# Tuning a minibinder against an HxlR-type helix-turn-helix domain

The surface this binder covers is a short loop, the helix that follows it, and a few neighboring side chains, including a tryptophan and exposed arginines. It belongs to an HTH hxlR-type domain-containing protein from Gammaproteobacteria. All structures and outcomes here are computed predictions, and none has been tested experimentally.

The target sequence: MKWHELGEMNCPIARTLSIFGDRWTLLIIRNAFMKTRRFDDFQKQLGITRHLLTERINRLVEQKIFEKVLYHEAPKRYEYKLTEKGLALYPIIVTMSTWGNIWQNENKQFPELRYLHKNCGQLTSPSLTCDCCKQPIDARQMSPVYVSGEE

The 65-residue starting binder: NLSRKERLKLLDKRFKAFDKWLAKYQERYYELKDAGLATEEQRKRYEELVKEYDRRYKAYEKAFQ

Computed backbone of the complex, before any changes:
Amino acid sequence: MKWHELGEMNCPIARTLSIFGDRWTLLIIRNAFMKTRRFDDFQKQLGITRHLLTERINRLVEQKIFEKVLYHEAPKRYEYKLTEKGLALYPIIVTMSTWGNIWQNENKQFPELRYLHKNCGQLTSPSLTCDCCKQPIDARQMSPVYVSGEE
Amino acid sequence: NLSRKERLKLLDKRFKAFDKWLAKYQERYYELKDAGLATEEQRKRYEELVKEYDRRYKAYEKAFQ
Repeated sequence: MKWHELGEMNCPIARTLSIFGDRWTLLIIRNAFMKTRRFDDFQKQLGITRHLLTERINRLVEQKIFEKVLYHEAPKRYEYKLTEKGLALYPIIVTMSTWGNIWQNENKQFPELRYLHKNCGQLTSPSLTCDCCKQPIDARQMSPVYVSGEE
Repeated sequence: NLSRKERLKLLDKRFKAFDKWLAKYQERYYELKDAGLATEEQRKRYEELVKEYDRRYKAYEKAFQ
């Protein structure tokens, strides 16, 4: 049976893209990692209409990636904070940034974004390795396999 | 003529309609731009619409403060 005949929701990549497979949602998440929490700040930083931003932020709250938090009662004012589920997206953001520094930076015309790893104090370029043998992930040496929940 | 309440309701309706319309325009524009298909004319039109949006939003916000 072909992958597309099993339906898109069987694929974890397709399920992920149903949340942030548009231009704006992942950029909203990026700005949240940079400590943006308030609707008007998101809007100003991204330059999008309030309708677009409302639609995207509501989806992130529905998906439990953001939490809507009351921080002022009179008048009521809200912030949007990353949940534990939202924080788990950080490796995706970092990997996209690392790829972009190399492959979407023709003639080094843009500054590179690097990450300070606080535990070891180093400016790092994180990479993916096999958890069994610790070798770097190489696309030519991988095959995807669906597994049933045996455990 | 229209009462203050009716004028504010009309302003709200008009701004929200423009906001929703421009959201669709903005999504389409960035689809074209990301595909490398946005023309210079389309870019200039979009920038004019963003300036118009900013102006209308500021007026809208002031009216409802």

The binder's first helix lies along the target's Gly47 to Leu52 stretch and reaches Arg23 and Trp24. Its second helix meets the target around Arg50. Each design is built from, and compared with, the best so far, called the reference.

## Asp19Ile/Lys20Tyr/Gln26Glu/Tyr57Leu

When it comes to Asp19Ile/Lys20Tyr/Gln26Glu/Tyr57Leu, predicted binding gets much worse, with no reliable placement on the target. In the reference, Asp19 hydrogen-bonds to the backbone of the target's Arg50 and His51, and Gln26 to that of Gly47 and Thr49. Lys20 rests on the target's His51, and Tyr57 hydrogen-bonds to its Arg50. Isoleucine and leucine side chains cannot form such bonds, and glutamate lacks glutamine's amide donor, so any of several changes could be responsible.

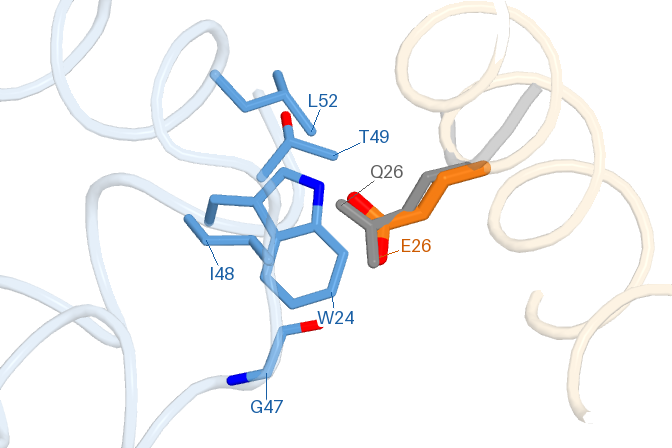
Gln26Glu laid onto the earlier pose near the target's Trp24, Gly47, Ile48, Thr49 and Leu52, with the old side chain gray, the new one orange and target residues blue. Throughout, dashed lines are the polar contacts of just the one model drawn; a bond that most other predictions lack is treated as absent in the text.

## Tyr57Trp

Tyr57Trp yields a binder predicted to be tighter. This second-helix position gives up its hydrogen bond to the target's Arg50 but still lies against it, and the binder's Tyr53 gains a bond to that arginine. The broad indole ring plausibly makes a better surface for arginine's flat, charged end. Trp57 joins the reference.

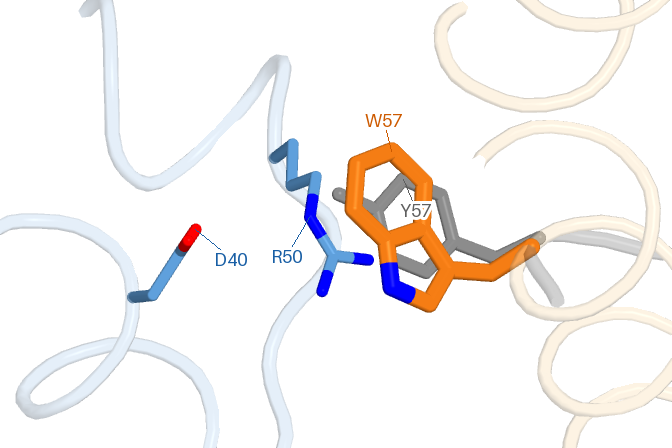
Tyr57Trp beside the target's Asp40 and Arg50.

## Asp19Glu/Leu22Met/Ala23Ile/Asp34Glu

The Asp19Glu/Leu22Met/Ala23Ile/Asp34Glu variant is predicted to be far weaker and finds no dependable pose. All four positions are on the first helix. Before, Leu22 and Ala23 touch the target's Thr49, Asp19 bonds to the backbone just beyond it, and Asp34 forms a salt bridge with the target's Arg23. Longer or bulkier side chains may crowd a close fit, though no single one can be blamed.

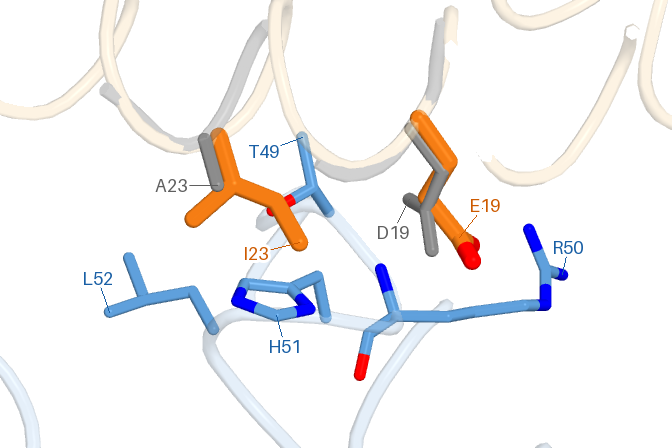
Asp19Glu and Ala23Ile laid onto the earlier pose, with the target's Thr49, Arg50, His51 and Leu52.

## Glu31Asp

With Glu31Asp, predicted binding is about unchanged. Glu31, on the first helix, has no lasting target contact, whereas the shorter aspartate forms a salt bridge with the target's Arg23. The binder's Glu27 also gains a hydrogen bond to the target's Trp24. Exposed polar contacts compete with water, which may be why they add so little. The reference stays.

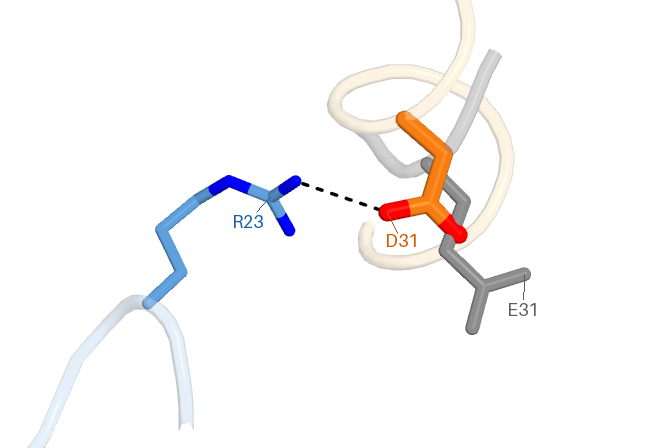
Glu31Asp and the target's Arg23.

## Ala23Pro/Tyr53Gln

For Ala23Pro/Tyr53Gln, the predicted consequence is a large loss, and the complex no longer settles into a credible arrangement. Ala23 had nestled against the target's Thr49 and His51, and proline here probably disrupts the first helix. Glutamine meanwhile removes the Tyr53 ring, which touched the target's Thr49 and held a hydroxyl against its Arg50. Either change could be costly.

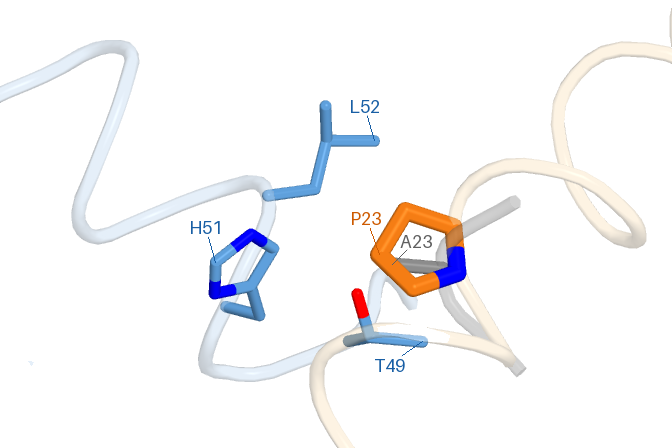
Ala23Pro near the target's Thr49, His51 and Leu52.

## Ala23Ser/Val50Met

As for Ala23Ser/Val50Met, modelled binding gets better. Serine stays small, keeps alanine's contacts with the target's Thr49 and His51, and also reaches Leu52. On the second helix, Met50 just grazes the target's Gly47, where valine made no consistent contact. A snugger fit could come from either substitution, and both are carried forward.

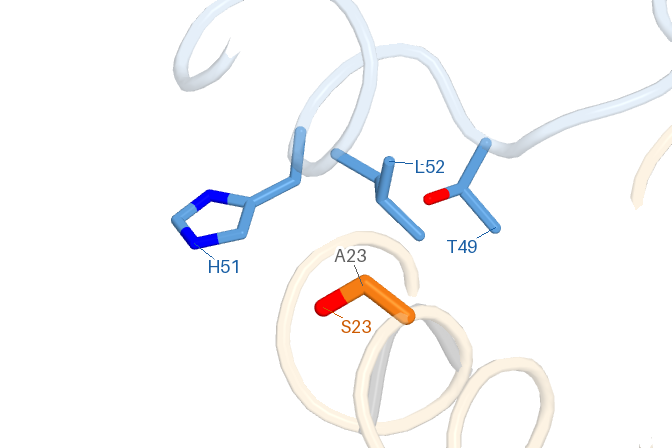
Ala23Ser with the target's Thr49, His51 and Leu52.

## Asp19Gln/Glu27Phe/Tyr30Met/Tyr53Ile

Asp19Gln/Glu27Phe/Tyr30Met/Tyr53Ile gives a far looser binder in the prediction, with no trustworthy pose. It removes the Asp19 carboxylate and the Tyr53 hydroxyl, both bonded to the target's Arg50. It also removes the charge that pairs Glu27 with the target's Arg56, and the Tyr30 ring that lies on its Arg23 and Trp24. These losses span the interface, and their individual costs cannot be separated.

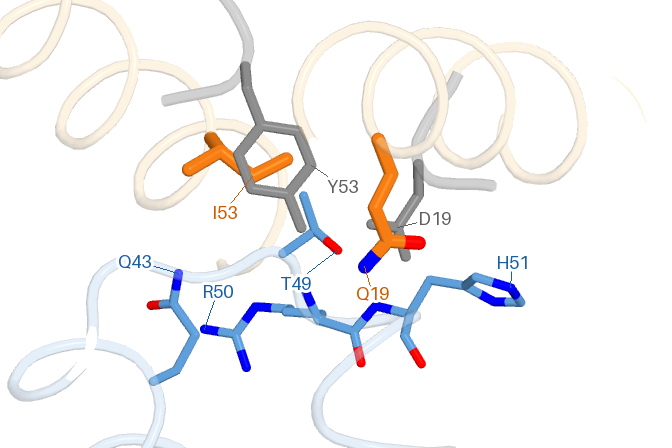
Asp19Gln and Tyr53Ile near the target's Gln43, Thr49, Arg50 and His51.

## Ser23Thr/Met50Phe

Built from the reference, Ser23Thr/Met50Phe is predicted to be neither stronger nor weaker. Thr23 hydrogen-bonds to the target's Thr49, which serine only touched, and stays against His51 and Leu52. Phe50 leans on the target's Ile48 and Thr49, where methionine brushed Gly47. Both seem to be accommodated, although opposing effects could cancel. Neither is kept.

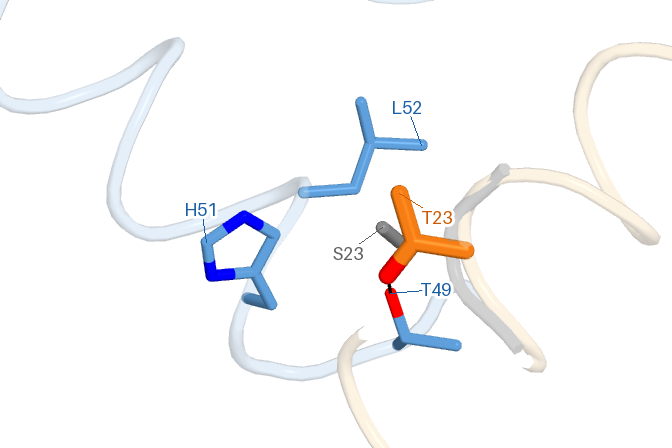
Ser23Thr with the target's Thr49, His51 and Leu52.

## Asp19Glu

Making Asp19Glu alone would probably compromise binding severely. Yet glutamate still hydrogen-bonds to the backbone of the target's Arg50 and His51, and even touches Thr49, while the binder's Ser23 switches from resting on Thr49 to bonding with it. The contacts do not explain the drop. One inference is that aspartate has just the reach to cap the exposed backbone NH groups at the start of this target helix, and a longer chain does so under strain.

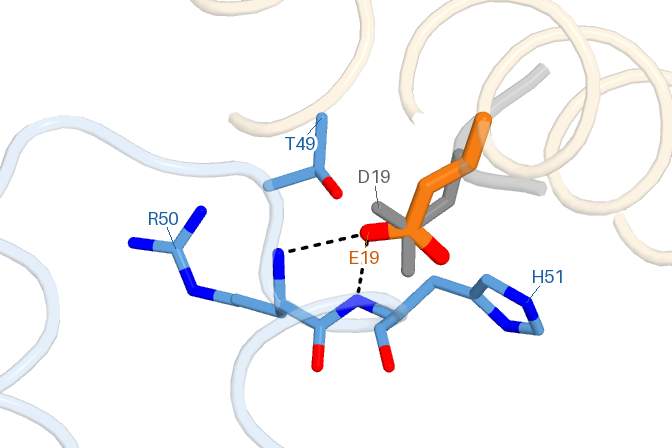
Asp19Glu beside the target's Thr49, Arg50 and His51.

## Asp34Met

The computed effect of Asp34Met on complex formation is a loss. Methionine touches the target's Arg23 but cannot replace aspartate's salt bridge. Elsewhere, the binder's Tyr53 loses its bond to the side chain of the target's Arg50, and the binder's Glu61 comes near the similarly charged target Asp40. An acid appears to suit this end of the first helix, so Asp34 stays.

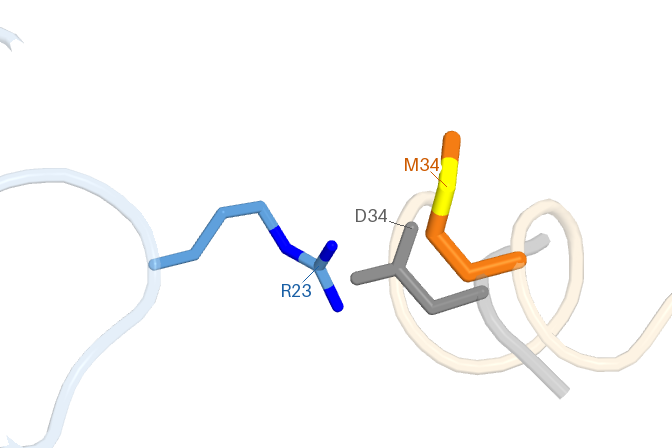
Asp34Met and the target's Arg23.

## Lys20Leu/Glu31Asp/Lys51Ala/Tyr60Leu

With Lys20Leu/Glu31Asp/Lys51Ala/Tyr60Leu, predicted binding gets better. Leucine takes lysine's place against the target's His51, offering an uncharged surface to the ring, and Asp31 again pairs with the target's Arg23. The binder's positions 51 and 60 make no sustained contact before or after. Its Glu27 gains bonds to the target's Arg23 and Trp24, and its Gln26 now touches Leu52.

Glu31Asp made little difference alone in an earlier reference, so the gain may come from the others or from the combination. All four are carried forward.

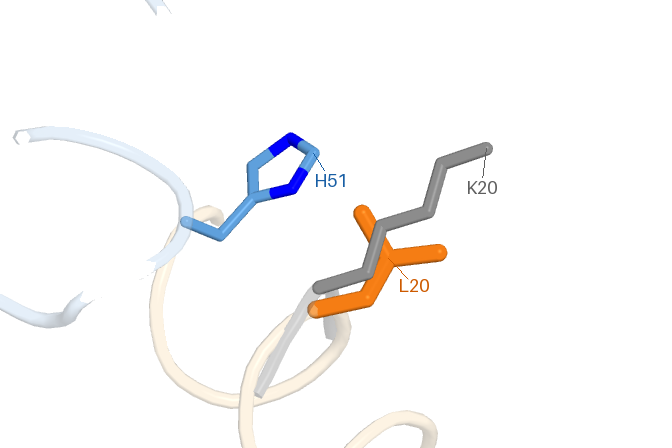
Lys20Leu against the target's His51.

## Gln26Asp

Gln26Asp produces what is expected to be a far looser binder, and its position on the target becomes uncertain. Gln26 reaches from the first helix to the backbone of the target's Gly47 and Thr49 while lying against Ile48 and Leu52. Aspartate is shorter, charged and unable to donate a hydrogen bond, which likely makes it a poor partner for this loop.

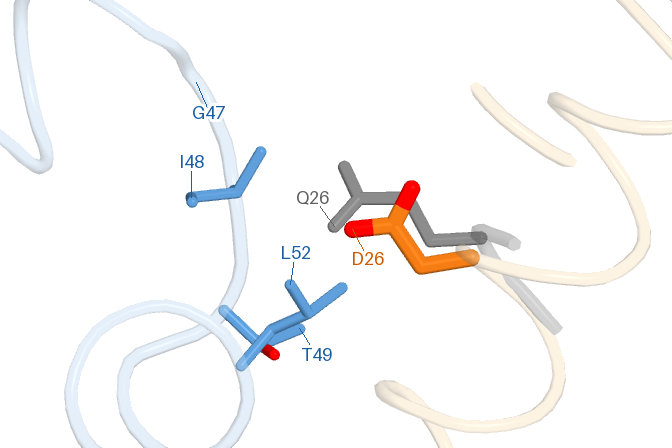
Gln26Asp near the target's Gly47, Ile48, Thr49 and Leu52.

## Leu20Met/Tyr53Phe

The Leu20Met/Tyr53Phe variant comes out as much the weaker binder in the model. Methionine keeps the contact with the target's His51. Phenylalanine sits against the target's Gln43, Thr49 and Arg50, and the binder's Phe15 now touches Arg50 too, but tyrosine's hydrogen bonds to that arginine and its backbone are gone. The missing hydroxyl is the likelier cause, though it is not tested alone.

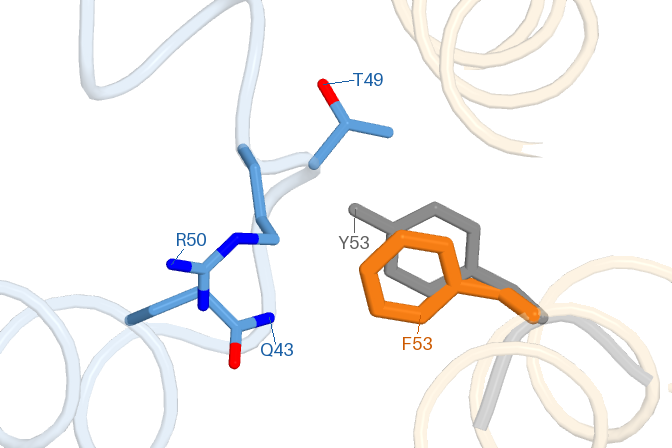
Tyr53Phe with the target's Gln43, Thr49 and Arg50.

## Leu20Tyr/Gln26Ser

If Leu20Tyr/Gln26Ser were made, binding would probably suffer greatly, and the model offers no convincing pose. Serine can hydrogen-bond, but is probably too short to reach the target's Gly47 and Thr49 as glutamine does. Tyrosine also puts a larger group where leucine meets the target's His51, so the cause may be shared.

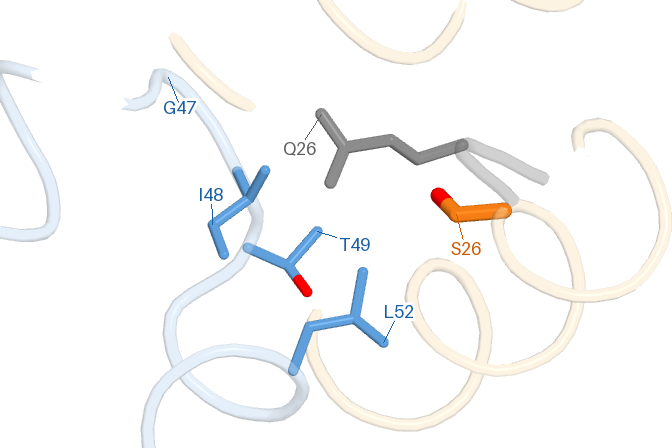
Gln26Ser near the target's Gly47, Ile48, Thr49 and Leu52.

## Gln26Asn

Gln26Asn brings a large predicted loss in complex formation. Asparagine keeps the amide on a chain one carbon shorter, and it only skims the target's Thr49. The backbone bonds to the loop disappear, along with the contacts to the target's Ile48 and Leu52. The binder's Asp19 and Tyr53 also lose part of their hold on the target's Arg50. Reach seems to matter here, since the amide alone is not enough.

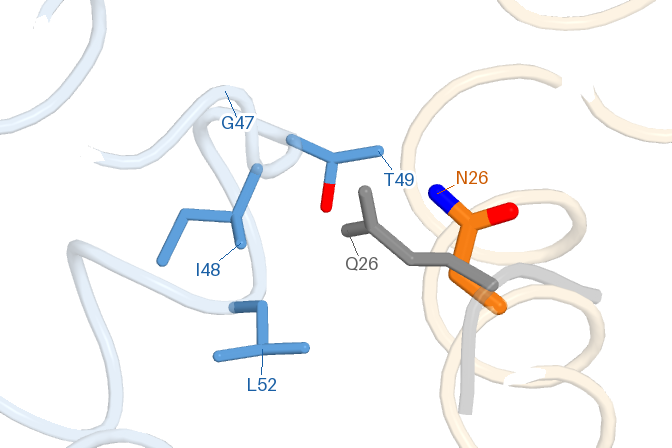
Gln26Asn with the target's Gly47, Ile48, Thr49 and Leu52.

## Phe15Met

Turning to Phe15Met, predicted binding gets worse. Neither side chain at this first-helix position keeps a regular contact with the target, so direct contacts offer no explanation. The binder's Tyr53 loses its bond to the side chain of the target's Arg50, while the binder's Glu61 gains a salt bridge to that arginine. Phenylalanine may help to position the residues around it. The reference is unchanged.

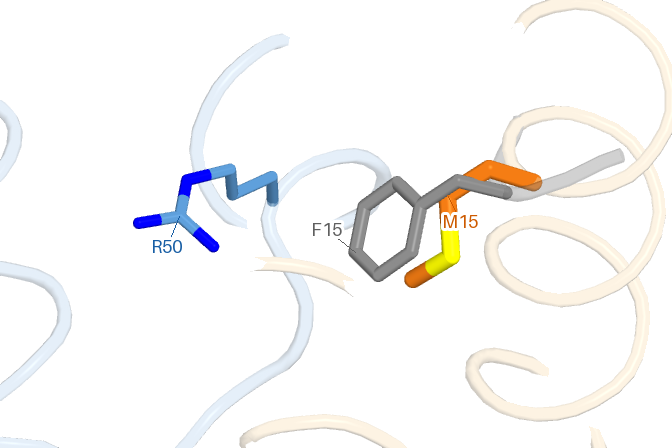
Phe15Met and the target's Arg50.

## What this target wants from a binder

The best design carries Lys20Leu/Ala23Ser/Glu31Asp/Val50Met/Lys51Ala/Tyr57Trp/Tyr60Leu. It is predicted to bind far better than the start, with a confidently modelled interface.

Its sequence: NLSRKERLKLLDKRFKAFDLWLSKYQERYYDLKDAGLATEEQRKRYEELMAEYDRRWKALEKAFQ

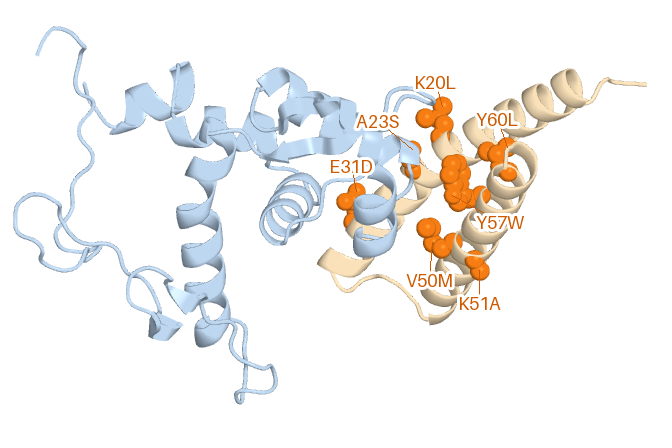
The final complex, with the target pale blue, the binder pale orange and the side chains that differ from the start as orange spheres.

Above all, the predictions favor side chains of the right length and chemistry to bond with the target's backbone from Gly47 to His51. That means aspartate at binder position 19 and glutamine at 26, where even close relatives fare badly. They also favor tyrosine at 53 and tryptophan at 57 around the target's Arg50, with Phe15 retained nearby.

Between these anchors, the favored designs have a small residue such as serine or threonine at binder position 23, with leucines at 20 and 22 against the target's His51 and Thr49. Toward the target's Arg23 and Trp24, they keep Tyr30 and the acids Glu27, Asp31 and Asp34, with Glu27 also reaching the target's Arg56.

The predictions argue against lengthening Asp19, shortening Gln26 or making Asp34 hydrophobic. Losing the Tyr53 hydroxyl and placing proline or isoleucine at 23 also look risky, though these appear only alongside other substitutions. An added contact is no guarantee of better predicted binding, so preserving the fit to the target's backbone comes first.